The target was bS20 from Bacteroidota, a protein of the small ribosomal subunit. The site was a helical surface mixing aromatic, small hydrophobic and charged side chains, and the binder was an antibody Fv.

Target sequence: MPCCFCIISVVQERLHNRYYAKTTRNAIKKLRETTEKEAAAEQYPVVAAMLDKLAKNNVIHKNKANNLKSQLAQHVNNL

Starting Fv: VH: QVQLQQPGAELVKPGASVKLSCKASGYTFTDYNMHWVKQRPGHGLEWIGEILPKKGITNYNEKIQKKATLTADKSSSTAFMQLSSLTSEDSAVYYCARGENHSYMDVWGAGTTVTVSS VL: DILLTQSPAILSVSPGERVSFSCRASQSVSALLHWYQQRTNGSPRLLIKYGTLLASGIPSRFSGSGSGTDFTLSINSVESEDIANYYCQQNFSRRPTFGSGTKLEIK

Predicted starting complex, target first:
Amino acid sequence: MPCCFCIISVVQERLHNRYYAKTTRNAIKKLRETTEKEAAAEQYPVVAAMLDKLAKNNVIHKNKANNLKSQLAQHVNNL
Amino acid sequence: QVQLQQPGAELVKPGASVKLSCKASGYTFTDYNMHWVKQRPGHGLEWIGEILPKKGITNYNEKIQKKATLTADKSSSTAFMQLSSLTSEDSAVYYCARGENHSYMDVWGAGTTVTVSS
Amino acid sequence: DILLTQSPAILSVSPGERVSFSCRASQSVSALLHWYQQRTNGSPRLLIKYGTLLASGIPSRFSGSGSGTDFTLSINSVESEDIANYYCQQNFSRRPTFGSGTKLEIK
């Protein structure tokens, strides 16, 4: 069995991933609610990078990250 | 104004422990992560870890020997870093820095100079 | 882990010149790269976030470019107050890392 230190480290990693995922979802919501084109365009690269990190950490699949980035880019372009 | 207040200096003996404080003001303490960064003289910046004060969630630099324990007191808006089993290699300036969304560090304290000597 | 290589270690320029700082990541960090200034006896100060976005209160002579692995910080007309060390930092990995820094000097 892994030592207690190893188990505690895995728990902390999962908690951090959950909170980063929540932070990212909040940023997506804010971007979707943004109707000013210049403000949305400034937010998009930030949100896209957050999605890239979630995919890197295997919190979401890369296909989901790419689909979300495409949807959000279309939102910004249509303003 | 957003500020992070740190004591200027700490003198400690080898083998002892020290608890460094970082008092936040001018913002909602629980909305941001607090990072701790070490800088030895003539060296660059080394990330020690971070704490999310709202939940007490910590993330430590696994590439260095763990000497730090991060805590936060929400009622006083103060973050703490306890350093244990100090050696001369722990002599450094220690910064606290506020972080947004686990990303960049937008506000830094002035740093606490820790000197470990016999 | 992601290594950030800053080159050169020292830049020496005349006042008013344009200067550029290089930061190269060992693997893609997407846009999760940030730039800091640290003057002698000072604490770090955020300059550029997400590779390209100017931080609050930072003069417009500072700019950032790049994504992925190659990032540049630029000062279009160097002033004496810009004498400092400049660091890049990534947070794409779970463990944030800083570059080794570039010192800006005036000739």
């Amino acid at each position: 069995m892994p030592c207690c230190f190893c188990i505690i480290s895995v728990v902390q990693e999962r908690l951090h991933n959950r909170y980063y995922a929540k932070t990212t979802r909040n940023a997506i919501k804010k971007l979707r609610e943004t109707t000013e084109k210049e403000a949305a365009a400034e937010q998009y690269p930030v949100v896209a990078a957050m999605l890239d990190k979630l995919a890197k950490n295997n919190v979401i699949h890369k296909n989901k990250a790419n689909n979300l980035k495409s949807q959000l880019a279309q939102h910004v372009n249509n303003l | 104004q957003v500020q992070l207040q740190q004591p200027g200096a700490e003198l400690v003996k080898p083998g002892a422990s020290v608890k460094l404080s970082c008092k936040a003001s001018g913002y909602t303490f629980t909305d941001y992560n607090m990072h701790w960064v070490k800088q030895r003289p003539g060296h660059g910046l080394e990330w020690i870890g971070e704490i999310l004060p709202k939940k007490g969630i910590t993330n430590y630099n696994e590439k260095i020997q763990k000497k730090a324990t991060l805590t936060a007191d929400k009622s006083s808006s103060t973050a703490f870093m306890q350093l244990s089993s100090l050696t001369s290699e722990d002599s450094a300036v220690y910064y606290c820095a506020r972080g947004e969304n686990h990303s960049y560090m937008d506000v830094w304290g002035a740093g606490t100079t820790v000197t470990v000597s016999s | 882990d992601i290594l950030l290589t800053q080159s050169p270690a020292i830049l020496s320029v005349s006042p008013g010149e344009r200067v550029s700082f290089s930061c190269r990541a060992s693997q893609s960090v997407s846009a999760l790269l940030h730039w800091y200034q640290q003057r002698t006896n000072g604490s770090p100060r955020l300059l550029i976030k997400y590779g390209t976005l100017l931080a609050s209160g930072i003069p417009s002579r500072f700019s950032g470019s790049g994504s992925g692995t190659d990032f540049t910080l630029s000062i279009n007309s160097v002033e004496s107050e810009d004498i400092a060390n400049y660091y890049c930092q990534q947070n794409f990995s779970r463990r944030p890392t800083f570059g080794s820094g570039t010192k800006l000097e005036i000739k």

Numbering runs sequentially along each chain, with no antibody scheme, and antibody residues are marked VH or VL. All structures and binding effects here were computed, and it would take experiments to confirm them.

Round 1 combined VH L52Q (CDR-H2), VL A31Q (CDR-L1) and VL Y50F (CDR-L2). Against the starting baseline, the variant was predicted to bind far more weakly. VH L52 had rested on target Y19 and VL Y50 on target V46, while VL A31 grazed target A49. No reliable pose emerged, so the cause stayed unclear.

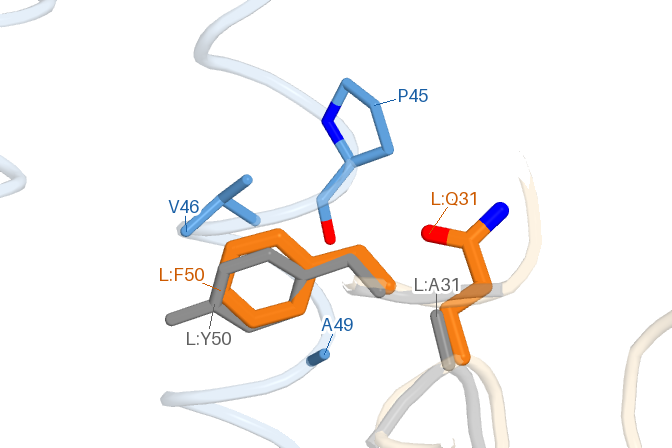
VL Y50F and A31Q laid onto the earlier pose near target P45, V46 and A49, with old side chains gray, new ones orange and target residues blue. These views use one predicted model apiece and draw its polar contacts as dashes; the text goes by what most predictions agree on, which may be fewer bonds.

Round 2 paired VH H102P (CDR-H3) with VL F92M (CDR-L3). The variant was a stronger predicted binder and became the baseline. The histidine had packed against target Y20, and proline added target M50 and K53, plausibly because its nonpolar ring suited their hydrocarbon portions. VL M92 kept the phenylalanine's contacts with target D52, K53 and K56. VH E50 and T58 gained hydrogen bonds to target H16 and Q12, respectively, and VH N101 moved from target T23 to Y20. Neither mutation was tested alone.

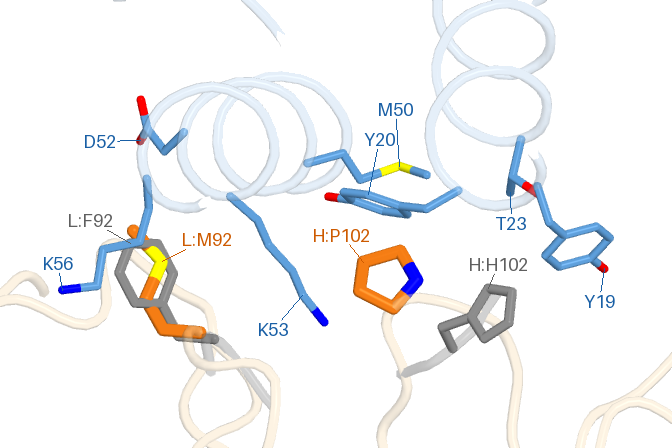
VH H102P and VL F92M with target Y20, M50, D52, K53 and K56.

Round 3 tried VH N59Y in CDR-H2, which was likely a major setback. Asparagine had only brushed target H16, whereas tyrosine packed against it. However, VH I57 lost target H16, VH T58 lost its backbone hydrogen bond to target Q12, and VH P102 lost target K53. The bigger ring probably displaced its neighbors.

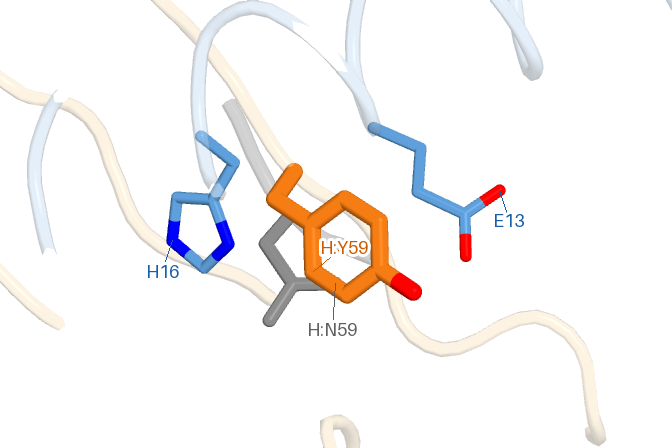
VH N59Y beside target E13 and H16.

Round 4 brought VH P102R and VL Y50W. Basically, they pushed predicted binding downward. The Fv docked differently: VL 50 left target V46 for A41, Y44, P45, A73 and V76, while VH 102 gave up target Y20, M50 and K53 and merely skimmed N77 and N78. Either larger side chain may have been a poor fit for the original site.

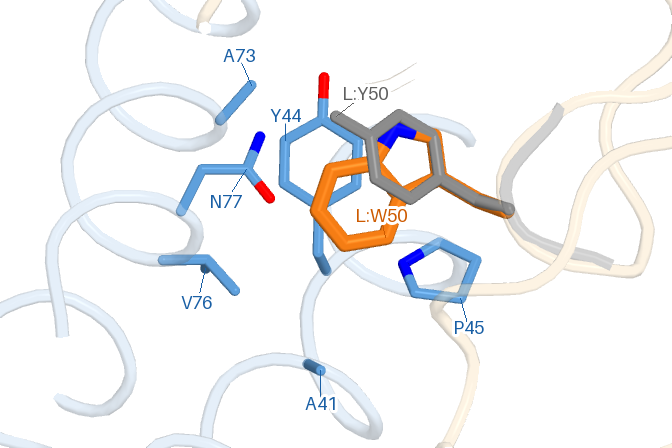
VL Y50W near target A41, Y44, P45, A73 and V76, with the old binder laid onto the new pose.

Round 5 evaluated VL S30R with VL A31L, both in CDR-L1, which badly hurt computed binding. VL S30 had hydrogen-bonded to target D52, and VL A31 lay lightly against target P45 and A49. Arginine can pair with aspartate, but there may have been too little room for these larger residues. The model gave no dependable pose to check.

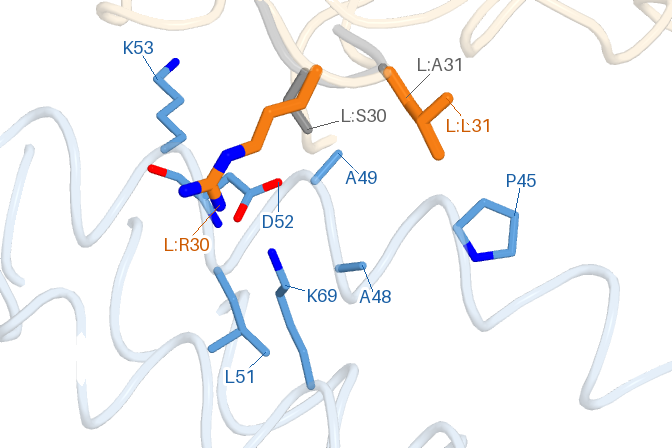
VL S30R and A31L laid onto the earlier pose around target P45, A49 and D52.

Round 6 made VH I57H (CDR-H2) and VL M92Q. Relative to the baseline, modelled binding was much weaker. VH I57 had covered target L15 and H16, and VL M92 had lain along target D52, K53 and K56. Both replacements were more polar, which could have undermined that packing, although the docking was too uncertain to tell.

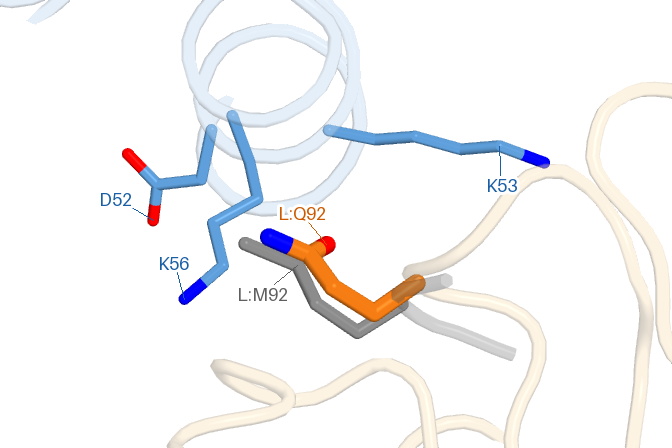
VL M92Q with target D52, K53 and K56.

Round 7 introduced VH G56V (CDR-H2), VL L32K (CDR-L1) and VL R94Y (CDR-L3). This variant was expected to be a far weaker binder and had no convincing pose. VH G56 had grazed target Q12, and VL L32 had packed against target A49 and K53, where another lysine might be repelled. VL R94 had formed a salt bridge with target E13, hydrogen-bonded to N17 and touched N57.

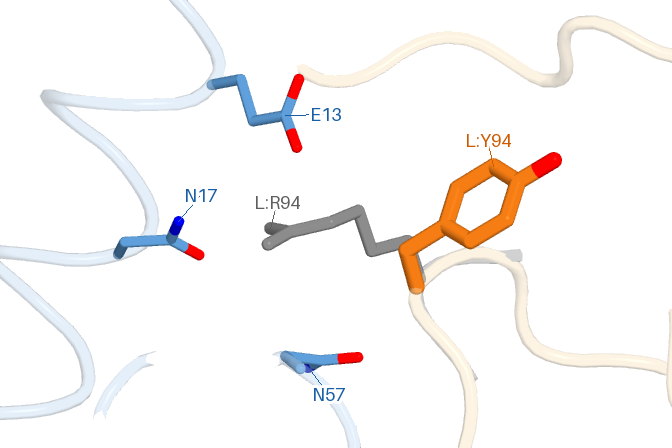
VL R94Y laid onto the earlier pose near target E13, N17 and N57.

Round 8 combined VH K54S (CDR-H2), VH P102D and VL R94L, likely a large step backward. VH 54 had no lasting contact either way. In a shifted pose, VH D102 kept target Y20, dropped M50, hydrogen-bonded to H16 and formed a salt bridge with K53. VL L94 retained only packing on target E13, while VH N101 lost target Y20 and VL N91 lost a hydrogen bond to target K53. The new polar contacts apparently did not repay the losses and the cost of burying a charge.

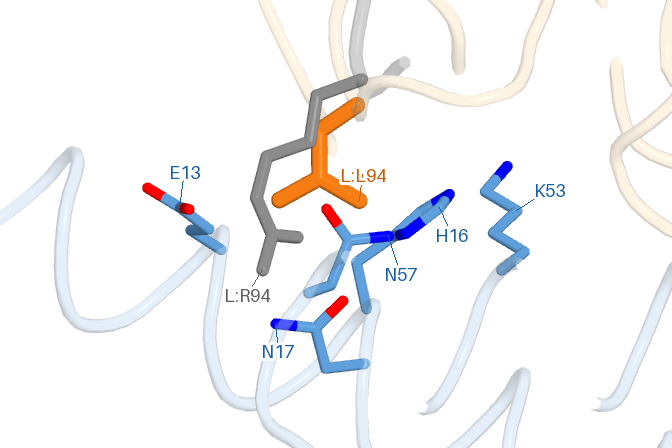
VL R94L among target E13, H16, N17, K53 and N57.

Round 9 tested VH N33G (CDR-H1), VL S30R and VL L32A. Together they drove predicted binding sharply down, leaving no trustworthy pose. VH N33 had only skimmed target Y19. The VL mutations removed the hydroxyl that bonded to target D52 and most of the side chain covering target A49 and K53, so either could have contributed.

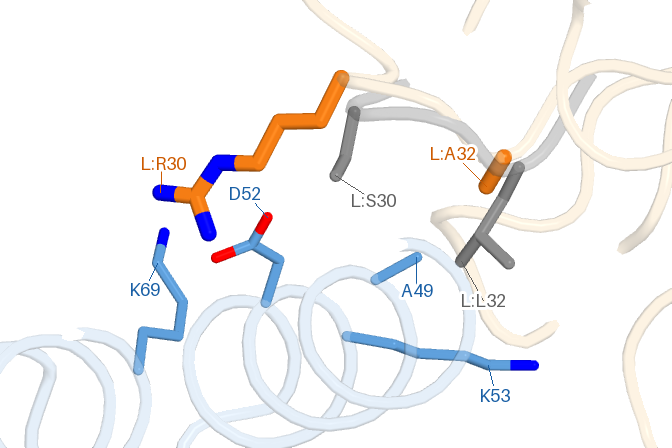
VL S30R and L32A laid onto the earlier pose near target A49, D52 and K53.

Round 10 assessed VH P102M, which helped computed binding and was carried forward. Proline had contacted target Y20, M50 and K53, whereas methionine settled against H16, Y19 and Y20. Its flexible, sulfur-containing chain probably fitted those rings well. VL L53 picked up target E42, although VH N101 lost its packing on target Y20 and VL N91 lost a hydrogen bond to target K53.

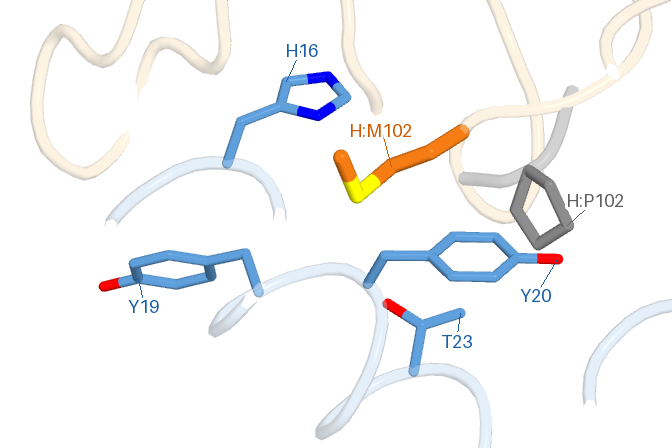
VH P102M with target H16, Y19, Y20 and T23, with the old binder laid onto the new pose.

Round 11 paired VH L52Y with VL M92Q. Compared with the baseline, the variant was predicted to bind much less tightly. VH 52 traded target Y19 for packing and a hydrogen bond at H16, and VH E50 lost its own packing there, suggesting crowding. VL Q92 kept target K53 and K56 but let go of D52.

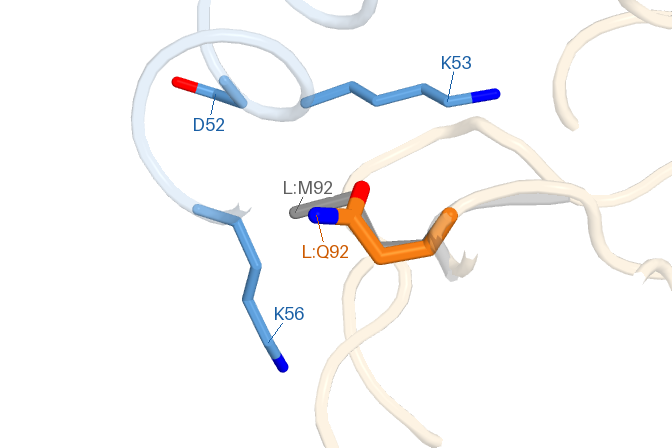
VL M92Q alongside target D52, K53 and K56.

Round 12 made VL N91Y in CDR-L3, giving a far weaker binder in the model. Asparagine had made a backbone hydrogen bond with target K53. With tyrosine, the Fv adopted another pose in which this residue just grazed target N77, so the ring probably did not fit the original arrangement.

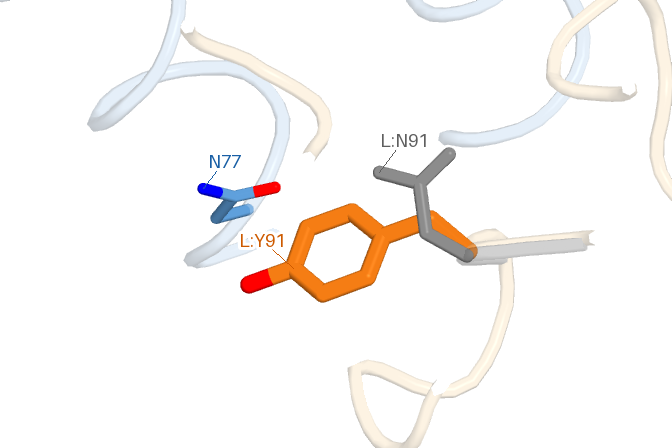
VL N91Y near target N77, with the old binder laid onto the new pose.

Round 13 brought VH I57L, VL S30I and VL N91L, likely a severe setback. VH I57 had packed against target L15, H16 and Y19, while VL S30 and N91 had hydrogen bonds with target D52 and K53, respectively. Hydrophobic replacements may have suited that charged patch poorly, but no pose was reliable enough to show it.

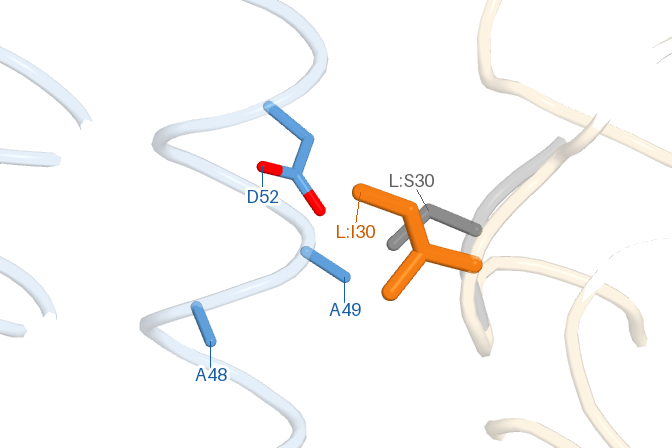
VL S30I laid onto the earlier pose beside target A48, A49 and D52.

Round 14 tried VH K55E (CDR-H2) and VL S93E (CDR-L3). Basically, predicted binding went nowhere, and the baseline stayed. VH 55 packed against target Y19 with either charge. VL S93 had brushed target K53, and glutamate brushed both K53 and K56 without forming a salt bridge.

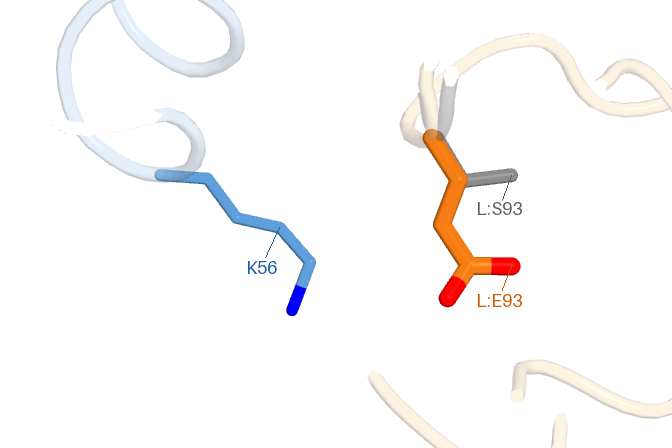
VL S93E near target K56.

Round 15 evaluated VH Y32H (CDR-H1), VH S103N (CDR-H3) and VL R94N, which improved modelled binding and became the baseline. VH 32 had no steady contact before or after. VH S103 had none either, but the longer asparagine packed against target Y20 and hydrogen-bonded to it. VL 94 exchanged its packing and salt bridge at target E13 for a hydrogen bond to N17. Both amides plausibly helped, though their contributions could not be separated.

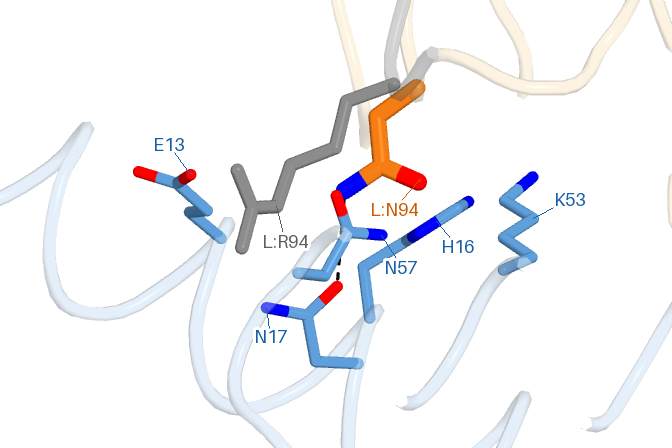
VL R94N among target E13, H16, N17, K53 and N57.

Round 16 combined VH I57E with VL Y50F. Next to the baseline, the variant's computed binding was far weaker. The pose changed: VH 57 left target L15 and H16 without finding a stable partner, and VL 50 moved from target V46 to Y44 and P45. A charge beside target L15 was a plausible culprit, but losing the tyrosine hydroxyl may also have mattered.

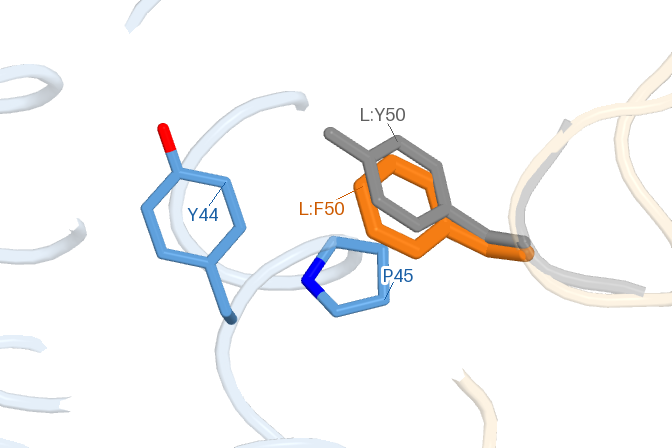
VL Y50F near target Y44 and P45, with the old binder laid onto the new pose.

Round 17 made VH N101Y in CDR-H3, and the variant was a much weaker predicted binder. Asparagine had lightly touched target Y20, T23 and M50. Tyrosine packed against target Y19 while VH M102 lost that contact, suggesting the two competed for space.

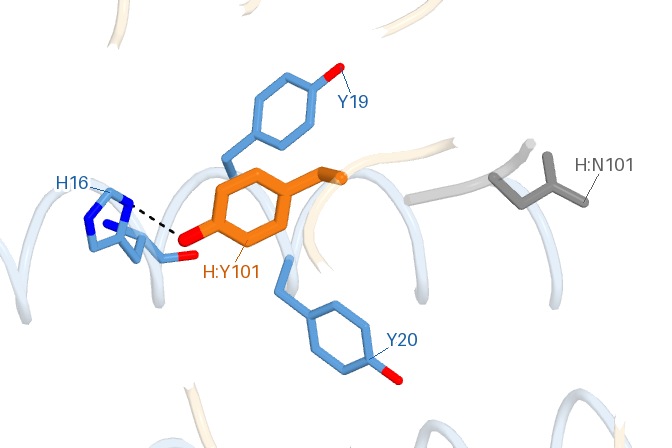
VH N101Y near target H16, Y19 and Y20, with the old binder laid onto the new pose.

Round 18 tested VH I57T, VH M102H and VL N91D, likely a substantial setback. VH T57 kept target L15 and VH H102 kept target Y19 and Y20, but both lost H16, as did the packing from VH E50 and N59. VL D91 preserved the backbone hydrogen bond with target K53, while VL S30 lost target A49. Poorer coverage of target H16 may explain much of the drop.

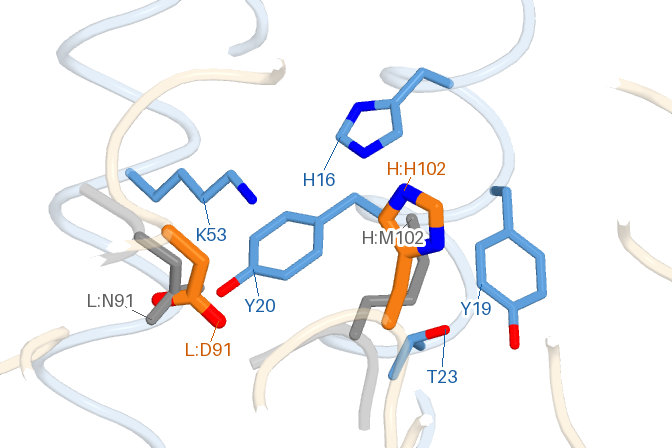
VH M102H and VL N91D with target H16, Y19, Y20 and K53.

The best design was the one from round 15, carrying VH Y32H, H102M and S103N plus VL F92M and R94N. It had a confidently modelled interface and was predicted to bind far better than the start.

Final Fv: VH: QVQLQQPGAELVKPGASVKLSCKASGYTFTDHNMHWVKQRPGHGLEWIGEILPKKGITNYNEKIQKKATLTADKSSSTAFMQLSSLTSEDSAVYYCARGENMNYMDVWGAGTTVTVSS VL: DILLTQSPAILSVSPGERVSFSCRASQSVSALLHWYQQRTNGSPRLLIKYGTLLASGIPSRFSGSGSGTDFTLSINSVESEDIANYYCQQNMSNRPTFGSGTKLEIK

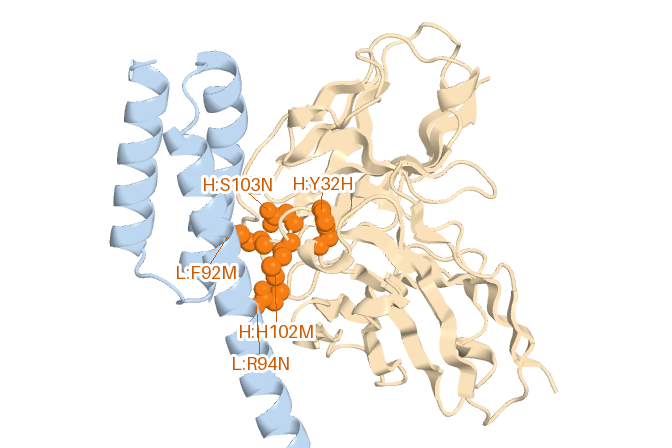
The final complex, with the target pale blue, the Fv pale orange and side chains differing from the start as orange spheres.

Overall, the predictions favored close coverage of target H16, Y19 and Y20. Flexible, nonpolar methionine at VH 102 had the clearest support, having been tested alone. Around it, the best design used aliphatic VH L52 and I57 against target Y19, L15 and H16, with hydrogen bonds from VH E50 to target H16, VH T58 to Q12 and VH N103 to Y20.

On the VL side, the predictions favored hydrophobic packing from L32, Y50 and M92 over target V46, A49 and the stems of D52, K53 and K56. Small polar residues completed the fit, with VL S30 at target D52, VL N91 at K53 and VL N94 at N17. Most of these preferences came from grouped mutations and remained tentative.

The clearest thing to avoid was extra aromatic bulk at VH 59, VH 101 or VL 91, where tyrosine alone sharply lowered predicted binding. Variants with polar replacements at VH 57 or VL 92, or larger residues at VL 30, also fared poorly, though always alongside other mutations. Adding charge near the target's lysines brought no predicted gain in the combinations tried.